# Designing a nanobody against ferrous iron transport protein A

The target is ferrous iron transport protein A from Chloroflexota: MNDVLNQTFPLSQAASGQTVRLARIEAGKKLKHRLTELGLTPGVSLTVIQDNGGPLLVSVRDSRVALGRGMADKMFVVGD

The starting nanobody, numbered sequentially rather than by an antibody scheme: EVQLVESGGGLVQAGGSLRLSCVASGITISDHEMAWYRQPPGNERDWVATIEGGSTYYADSVKGRFTVSRDNAKNTLYLQMNSLEPEDTATYYCWDFVEQIWGQGTLVTVSS

The predicted pose of the binder on its target:
Amino acid sequence: MNDVLNQTFPLSQAASGQTVRLARIEAGKKLKHRLTELGLTPGVSLTVIQDNGGPLLVSVRDSRVALGRGMADKMFVVGD
Amino acid sequence: EVQLVESGGGLVQAGGSLRLSCVASGITISDHEMAWYRQPPGNERDWVATIEGGSTYYADSVKGRFTVSRDNAKNTLYLQMNSLEPEDTATYYCWDFVEQIWGQGTLVTVSS
């Protein structure tokens, strides 16, 4: 039923330098739409770039996107 | 159209204080995670402070000296900067994490 092997976790908990895959976004329509426009859709790979413990800076394809910790808490990922 | 307009920058002596304002239009500021960043001359933009809901967060370099707050009735974000140091010299920018937009910036110069 619930296998630990494929657990998702909030993006805000990913380690600096970690590459993860976005599994789902648990947010309202407006925020989901905006994240989609930034290329942050389920299935995409992204890499957390450490930058001083503040907002998460992530790399998606060739772009960097700054994510607030509140936003990252709503984005669920799987490890690579 | 979403706009963020910063103001309140200027020249101040070390040890002084300034209050920056960021007036937002096209959004309701209390619904968005918002931040202040700063860009020292010739350097990258550095995160300063974030406000989301009732929570505030600060870079270590400004903790205890800077306070982020907002006035929802005026749709305005504030940054109170106390005990300013020459290293705080920068252009300060308001940032909306949801819209991914910057304001035009306001220059703060701290002289020794």

Every structure and binding effect here is computed, and none has been measured in a laboratory.

## The CDR3 loop

We begin with Q100R, in CDR3. The nanobody's Gln100 rests against target Leu38 and hydrogen-bonds to the backbone of target Ala66. The swap is predicted to be advantageous, and this design becomes our baseline.

Arginine keeps both interactions, perhaps with a more comfortable reach. Elsewhere, nanobody Tyr57 meets target Arg69, while nanobody Phe97 leaves target Ala66 and nanobody Val98 loses its Leu31 contact and its backbone hydrogen bond to Arg34 on the target. This mixed exchange doesn't clearly explain the gain.

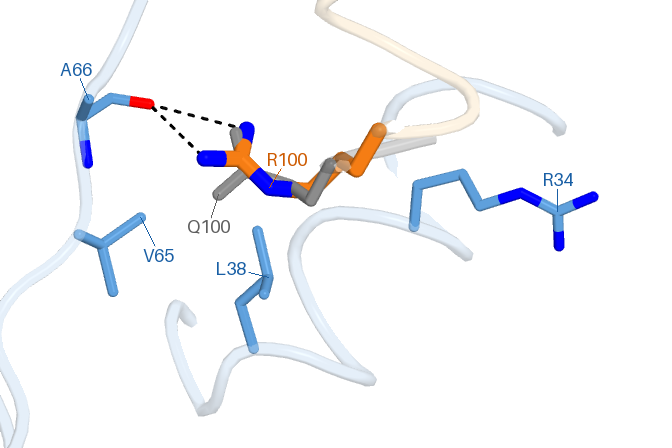
Q100R near target Arg34, Leu38, Val65 and Ala66, with the old side chain gray, the new one orange and target residues blue. Only one of the repeated predictions is pictured each time, with dashes for its possible hydrogen bonds; some don't hold up in repeat predictions, and the text doesn't count them.

Now take F97Y. The nanobody's Phe97 lies on a largely nonpolar target patch of Pro55, Leu67, Gly68 and Met71. With tyrosine, the modelled interaction gets weaker. The ring keeps only Leu67 and Gly68, and nanobody Trp47 and Val98 lose touch with target Gly53 and Arg34, respectively. The added hydroxyl probably displaces the ring.

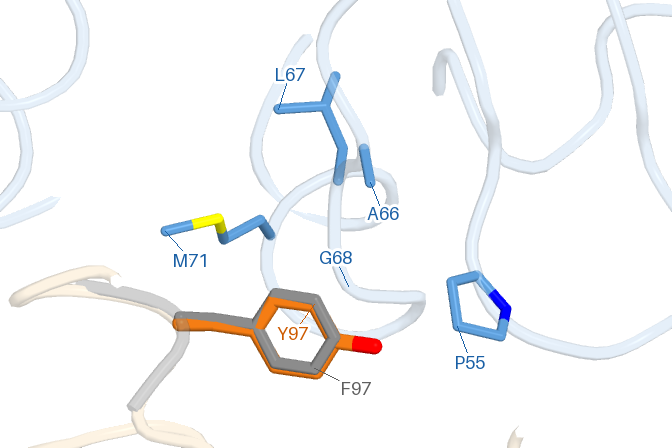
F97Y beside target Pro55, Leu67, Gly68 and Met71.

## CDR2 and target Lys74

In CDR2, Glu52 touches target Gly70 and forms a salt bridge with target Lys74. E52R reverses its charge, and is predicted to be severely damaging. No reliable binding arrangement emerges. A long, positive side chain may be both crowded here and repelled by the lysine.

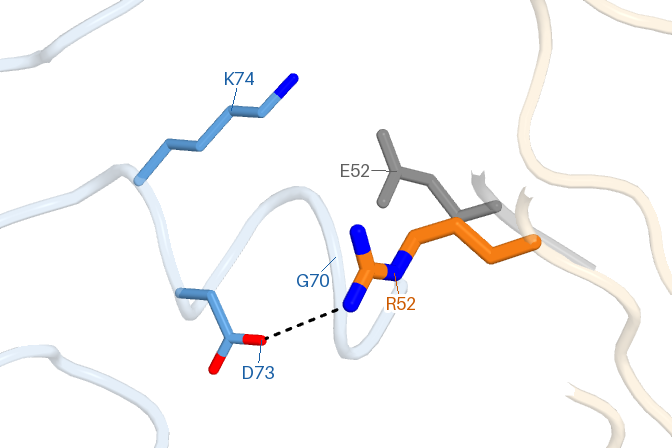
E52R with target Gly70, Asp73 and Lys74.

## CDR3 across the target's helices and strand

E99D shortens the nanobody glutamate that pairs with target Arg34. This is predicted to be tolerated, with essentially no change, so the baseline keeps Glu99. Aspartate makes the same salt bridge, suggesting that the flexible arginine can accommodate either length.

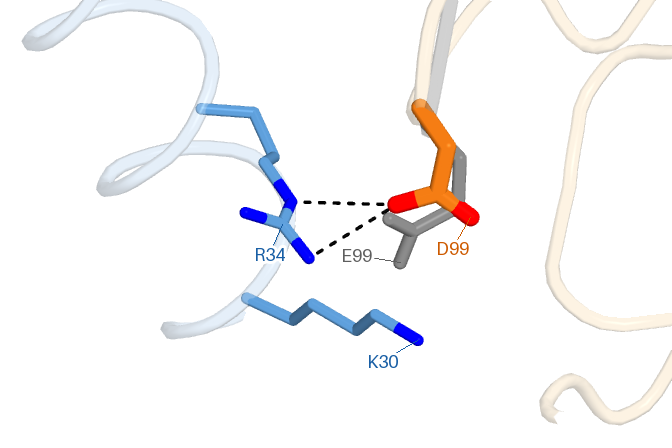
E99D alongside target Lys30 and Arg34.

Next door, nanobody Val98 leans on that same arginine, and we try V98P. The result is a poorer predicted binder. Proline touches target Leu31 and Arg34, but the whole nanobody shifts. Its Asp31, Glu33 and Tyr37 gain contacts with target Lys30, Met71 and Gly54, respectively. Meanwhile its His32 loses a hydrogen bond to target Lys30, and its Trp47 leaves target Gly53 and Gly54. Proline's constrained backbone may force a less favorable fit.

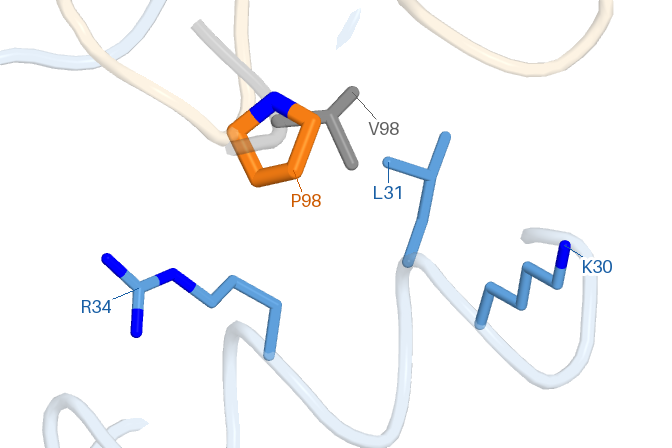
V98P near target Lys30, Leu31 and Arg34.

Does the nanobody need a ring against target Pro55, Leu67, Gly68 and Met71? F97L puts a branched hydrocarbon there, and is expected to reduce affinity sharply. The complex can't be modelled with confidence, so hydrophobicity alone seems insufficient.

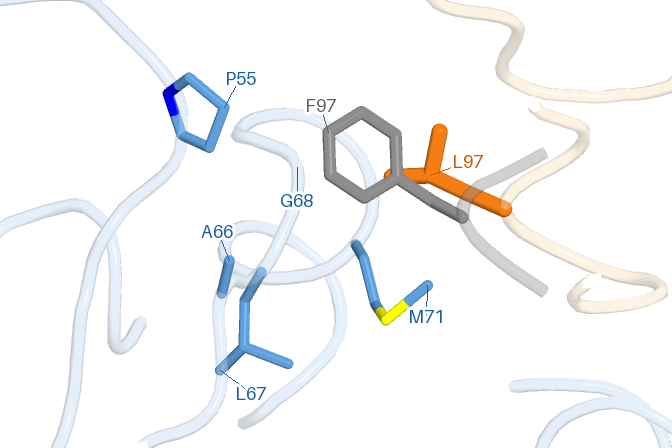
F97L at the target patch of Pro55, Leu67, Gly68 and Met71.

With R100F, a ring replaces the nanobody arginine that touches target Leu38 and bonds to the Ala66 backbone. The modelled interaction gets much weaker, leaving no trustworthy pose. Phenylalanine might suit a neighboring leucine, but its side chain cannot donate that hydrogen bond.

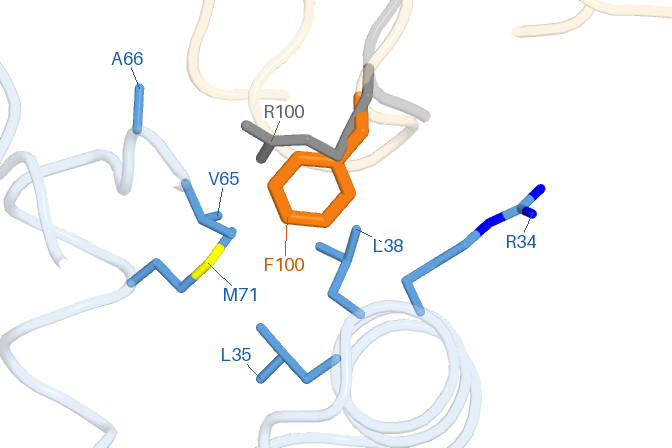
R100F among target Arg34, Leu38, Ala66 and Met71.

F97Q places a flexible amide where the nanobody's ring covers the target patch around Leu67 and Met71. We get a far poorer predicted binder, with no dependable placement. Glutamine presumably brings too little nonpolar surface and finds no compensating polar partner.

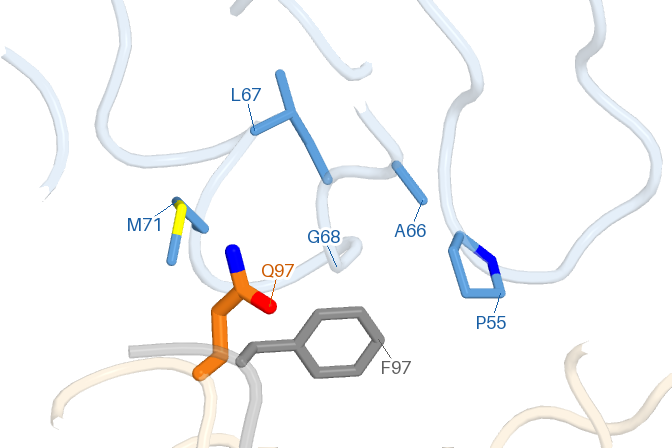
F97Q next to target Pro55, Leu67, Gly68 and Met71.

R100E puts an acid in place of the nanobody's hydrogen-bond donor to target Ala66. A large reduction in affinity is expected, and the docking becomes uncertain. Glutamate is shaped much like the original glutamine, but a carboxylate cannot donate to a backbone carbonyl, which is the likely problem.

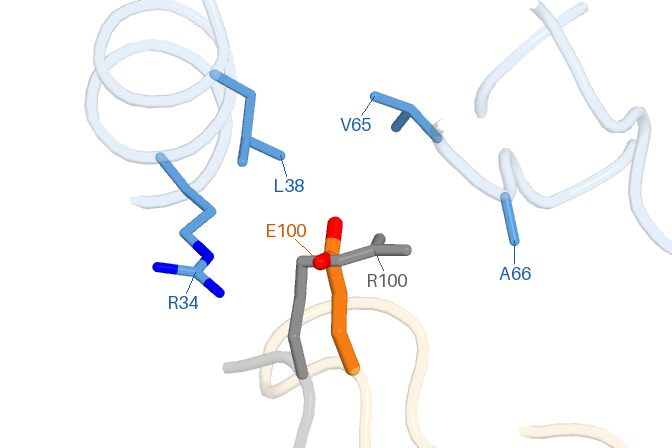
R100E facing target Arg34, Leu38, Val65 and Ala66.

## CDR1 and the target's helices

The nanobody's Glu33 sits against target Gly68 and Gly70 and hydrogen-bonds to the backbone of Arg69, Gly70 and Met71. E33D keeps the charge and removes a methylene. The swap is predicted to be highly damaging, and no convincing complex forms in the model.

These target residues begin a helix, where exposed backbone NH groups welcome a carboxylate. Unlike a flexible arginine, backbone can hardly move toward a shorter partner, so aspartate probably falls short.

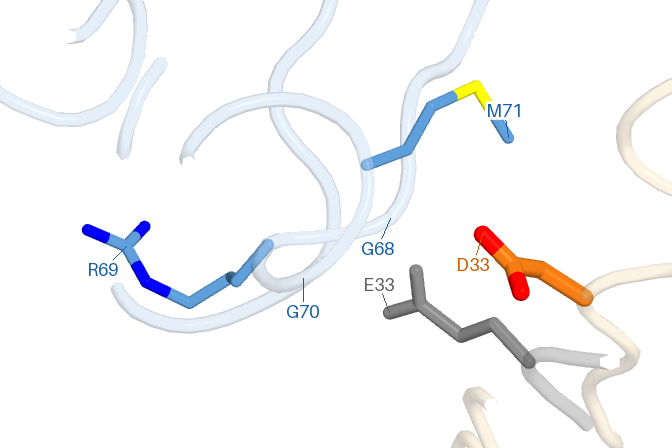
E33D by target Gly68, Arg69, Gly70 and Met71.

Beside it, nanobody His32 hydrogen-bonds to target Lys30. H32D is predicted to be tolerated without any real gain, and the baseline stays as it is. The hydrogen bond becomes a salt bridge, and nanobody Val98 also reaches that lysine. The cost of stripping water from the charges may cancel their attraction.

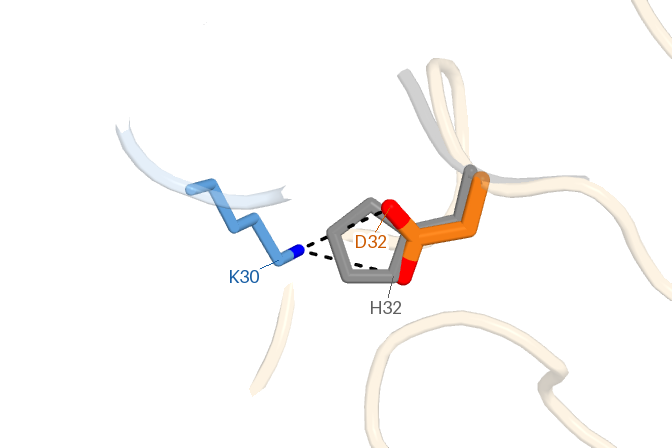
H32D and target Lys30.

## CDR3 and the surface around target Met71

F97E brings a charge to where the nanobody's phenylalanine meets target Pro55, Leu67, Gly68 and Met71. The modelled interaction gets weaker. Glutamate touches Gly68 and Met71 and bonds to the Gly68 backbone, but gives up Pro55 and Leu67. Nanobody His32 and Val98 also lose target Lys30 and Arg34, respectively. The new bond may explain why glutamate holds a pose where glutamine does not, though it seems a poor trade for the ring.

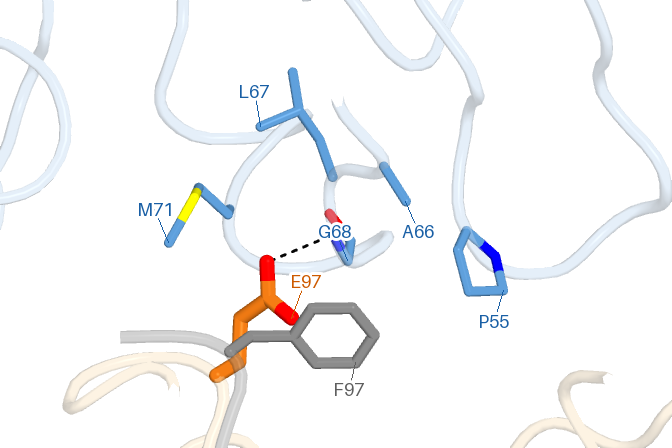
F97E against target Pro55, Leu67, Gly68 and Met71.

On the same target patch, F97T exchanges the nanobody's ring for a short, branched alcohol. This is expected to reduce affinity greatly, and the binding geometry is left unresolved. Threonine is probably too small to span the surface.

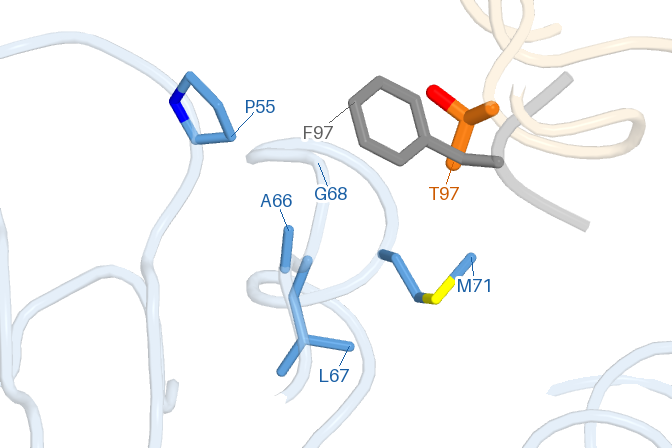
F97T shown with target Pro55, Leu67, Gly68 and Met71.

F97W instead enlarges the ring over those target residues. The design is a poorer predicted binder. Tryptophan keeps all of phenylalanine's contacts and adds target Ala66, while nanobody Val98 moves from target Arg34 to Lys30. The extra bulk may strain the loop, although the contacts don't show why. Touching more residues need not mean fitting better.

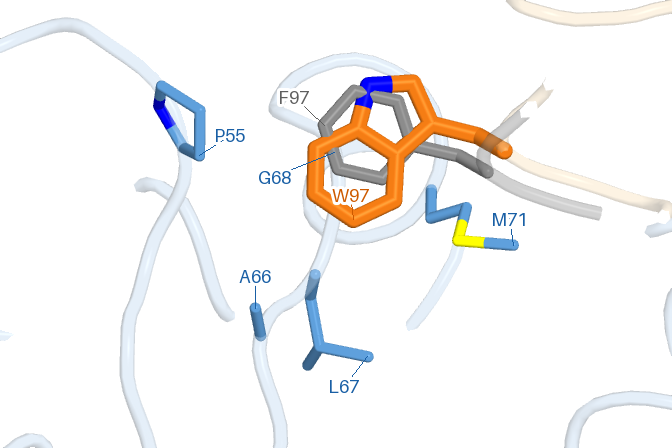
F97W over target Pro55, Ala66, Leu67, Gly68 and Met71.

R100W tries tryptophan where the nanobody's arginine runs past target Leu38 to the Ala66 backbone. Predicted damage is severe, with no credible pose. Tryptophan does carry a donor, but its rigid ring probably can't aim it as glutamine or arginine can.

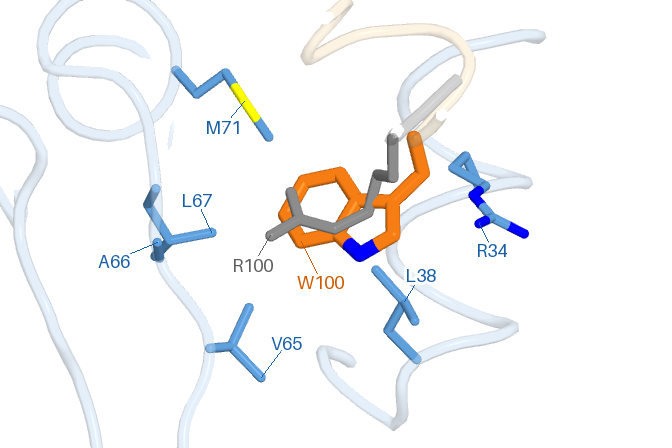
R100W near target Arg34, Leu38, Ala66 and Leu67.

V98W puts tryptophan in place of the nanobody valine resting on target Arg34. The swap is expected to enhance affinity, and joins Q100R in the baseline. The ring lies against target Lys30 and Leu31 instead. It plausibly covers the leucine and the lysine's hydrocarbon stem without restricting the backbone as proline does.

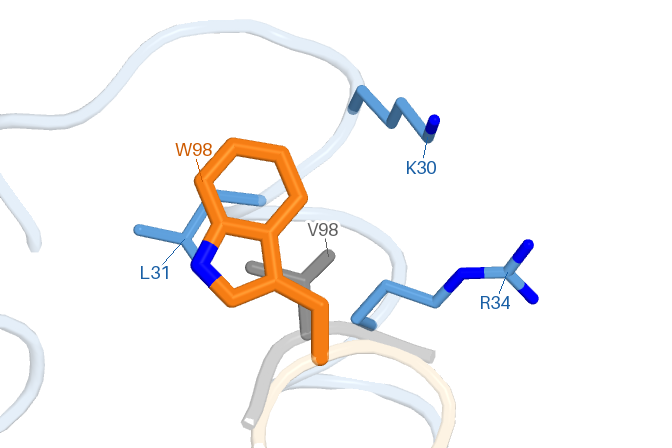
V98W beside target Lys30, Leu31 and Arg34.

## CDR2 beside target Gly70

E52S trims the nanobody glutamate that touches target Gly70 and pairs with Lys74. The modelled interaction gets stronger, and we carry the swap forward. Serine only grazes Gly70, and the salt bridge is gone, so contacts alone don't explain the gain. Taken with the arginine result, this suggests that a small, neutral residue suits the space better than a long, charged one.

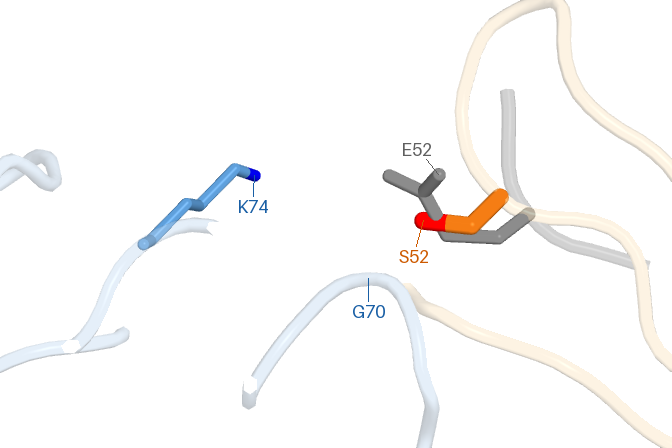
E52S with target Gly70 and Lys74.

## What this target wants

The best design overall is Q100R+V98W+E52S, a far better predicted binder than the starting nanobody, with a confidently modelled interface.

Its sequence is: EVQLVESGGGLVQAGGSLRLSCVASGITISDHEMAWYRQPPGNERDWVATISGGSTYYADSVKGRFTVSRDNAKNTLYLQMNSLEPEDTATYYCWDFWERIWGQGTLVTVSS

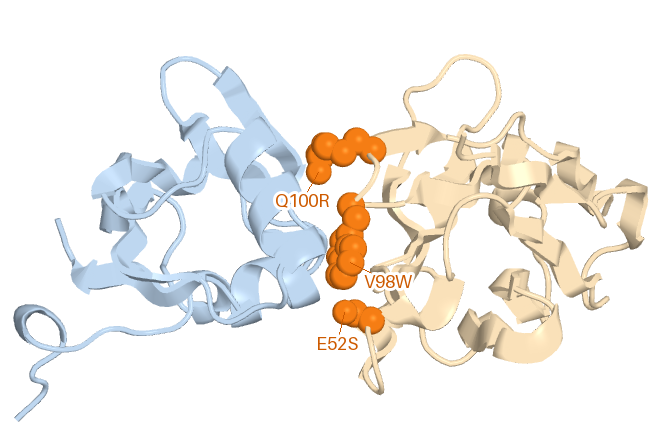
The whole final complex, with the target pale blue, the nanobody pale orange and side chains that differ from the start as orange spheres.

The predictions favor keeping Glu33, Phe97 and Arg100 as the nanobody's anchors. Position 33 needs glutamate's reach to the target backbone from Arg69 to Met71. At 97, phenylalanine fits target Pro55, Leu67, Gly68 and Met71 better than any replacement tried. Position 100 wants a long, flexible donor for the target's Ala66 backbone.

Around these, the models favor a small serine at nanobody position 52 and tryptophan at 98, which in the final complex touches target Lys30, Leu31 and Met71. Position 99 accepts either acid opposite target Arg34, and position 32 accepts histidine or aspartate opposite target Lys30. Nanobody Trp47 covers the target loop from Gly53 to Pro55 and Tyr57 meets target Arg69, though neither is varied here.

On the nanobody, the predictions argue against shortening Glu33, replacing Phe97, putting an aromatic or acidic residue at 100, or using proline at 98 or arginine at 52. An extra salt bridge is no guarantee of a better predicted binder, and shape and reach toward the target's backbone appear to matter more.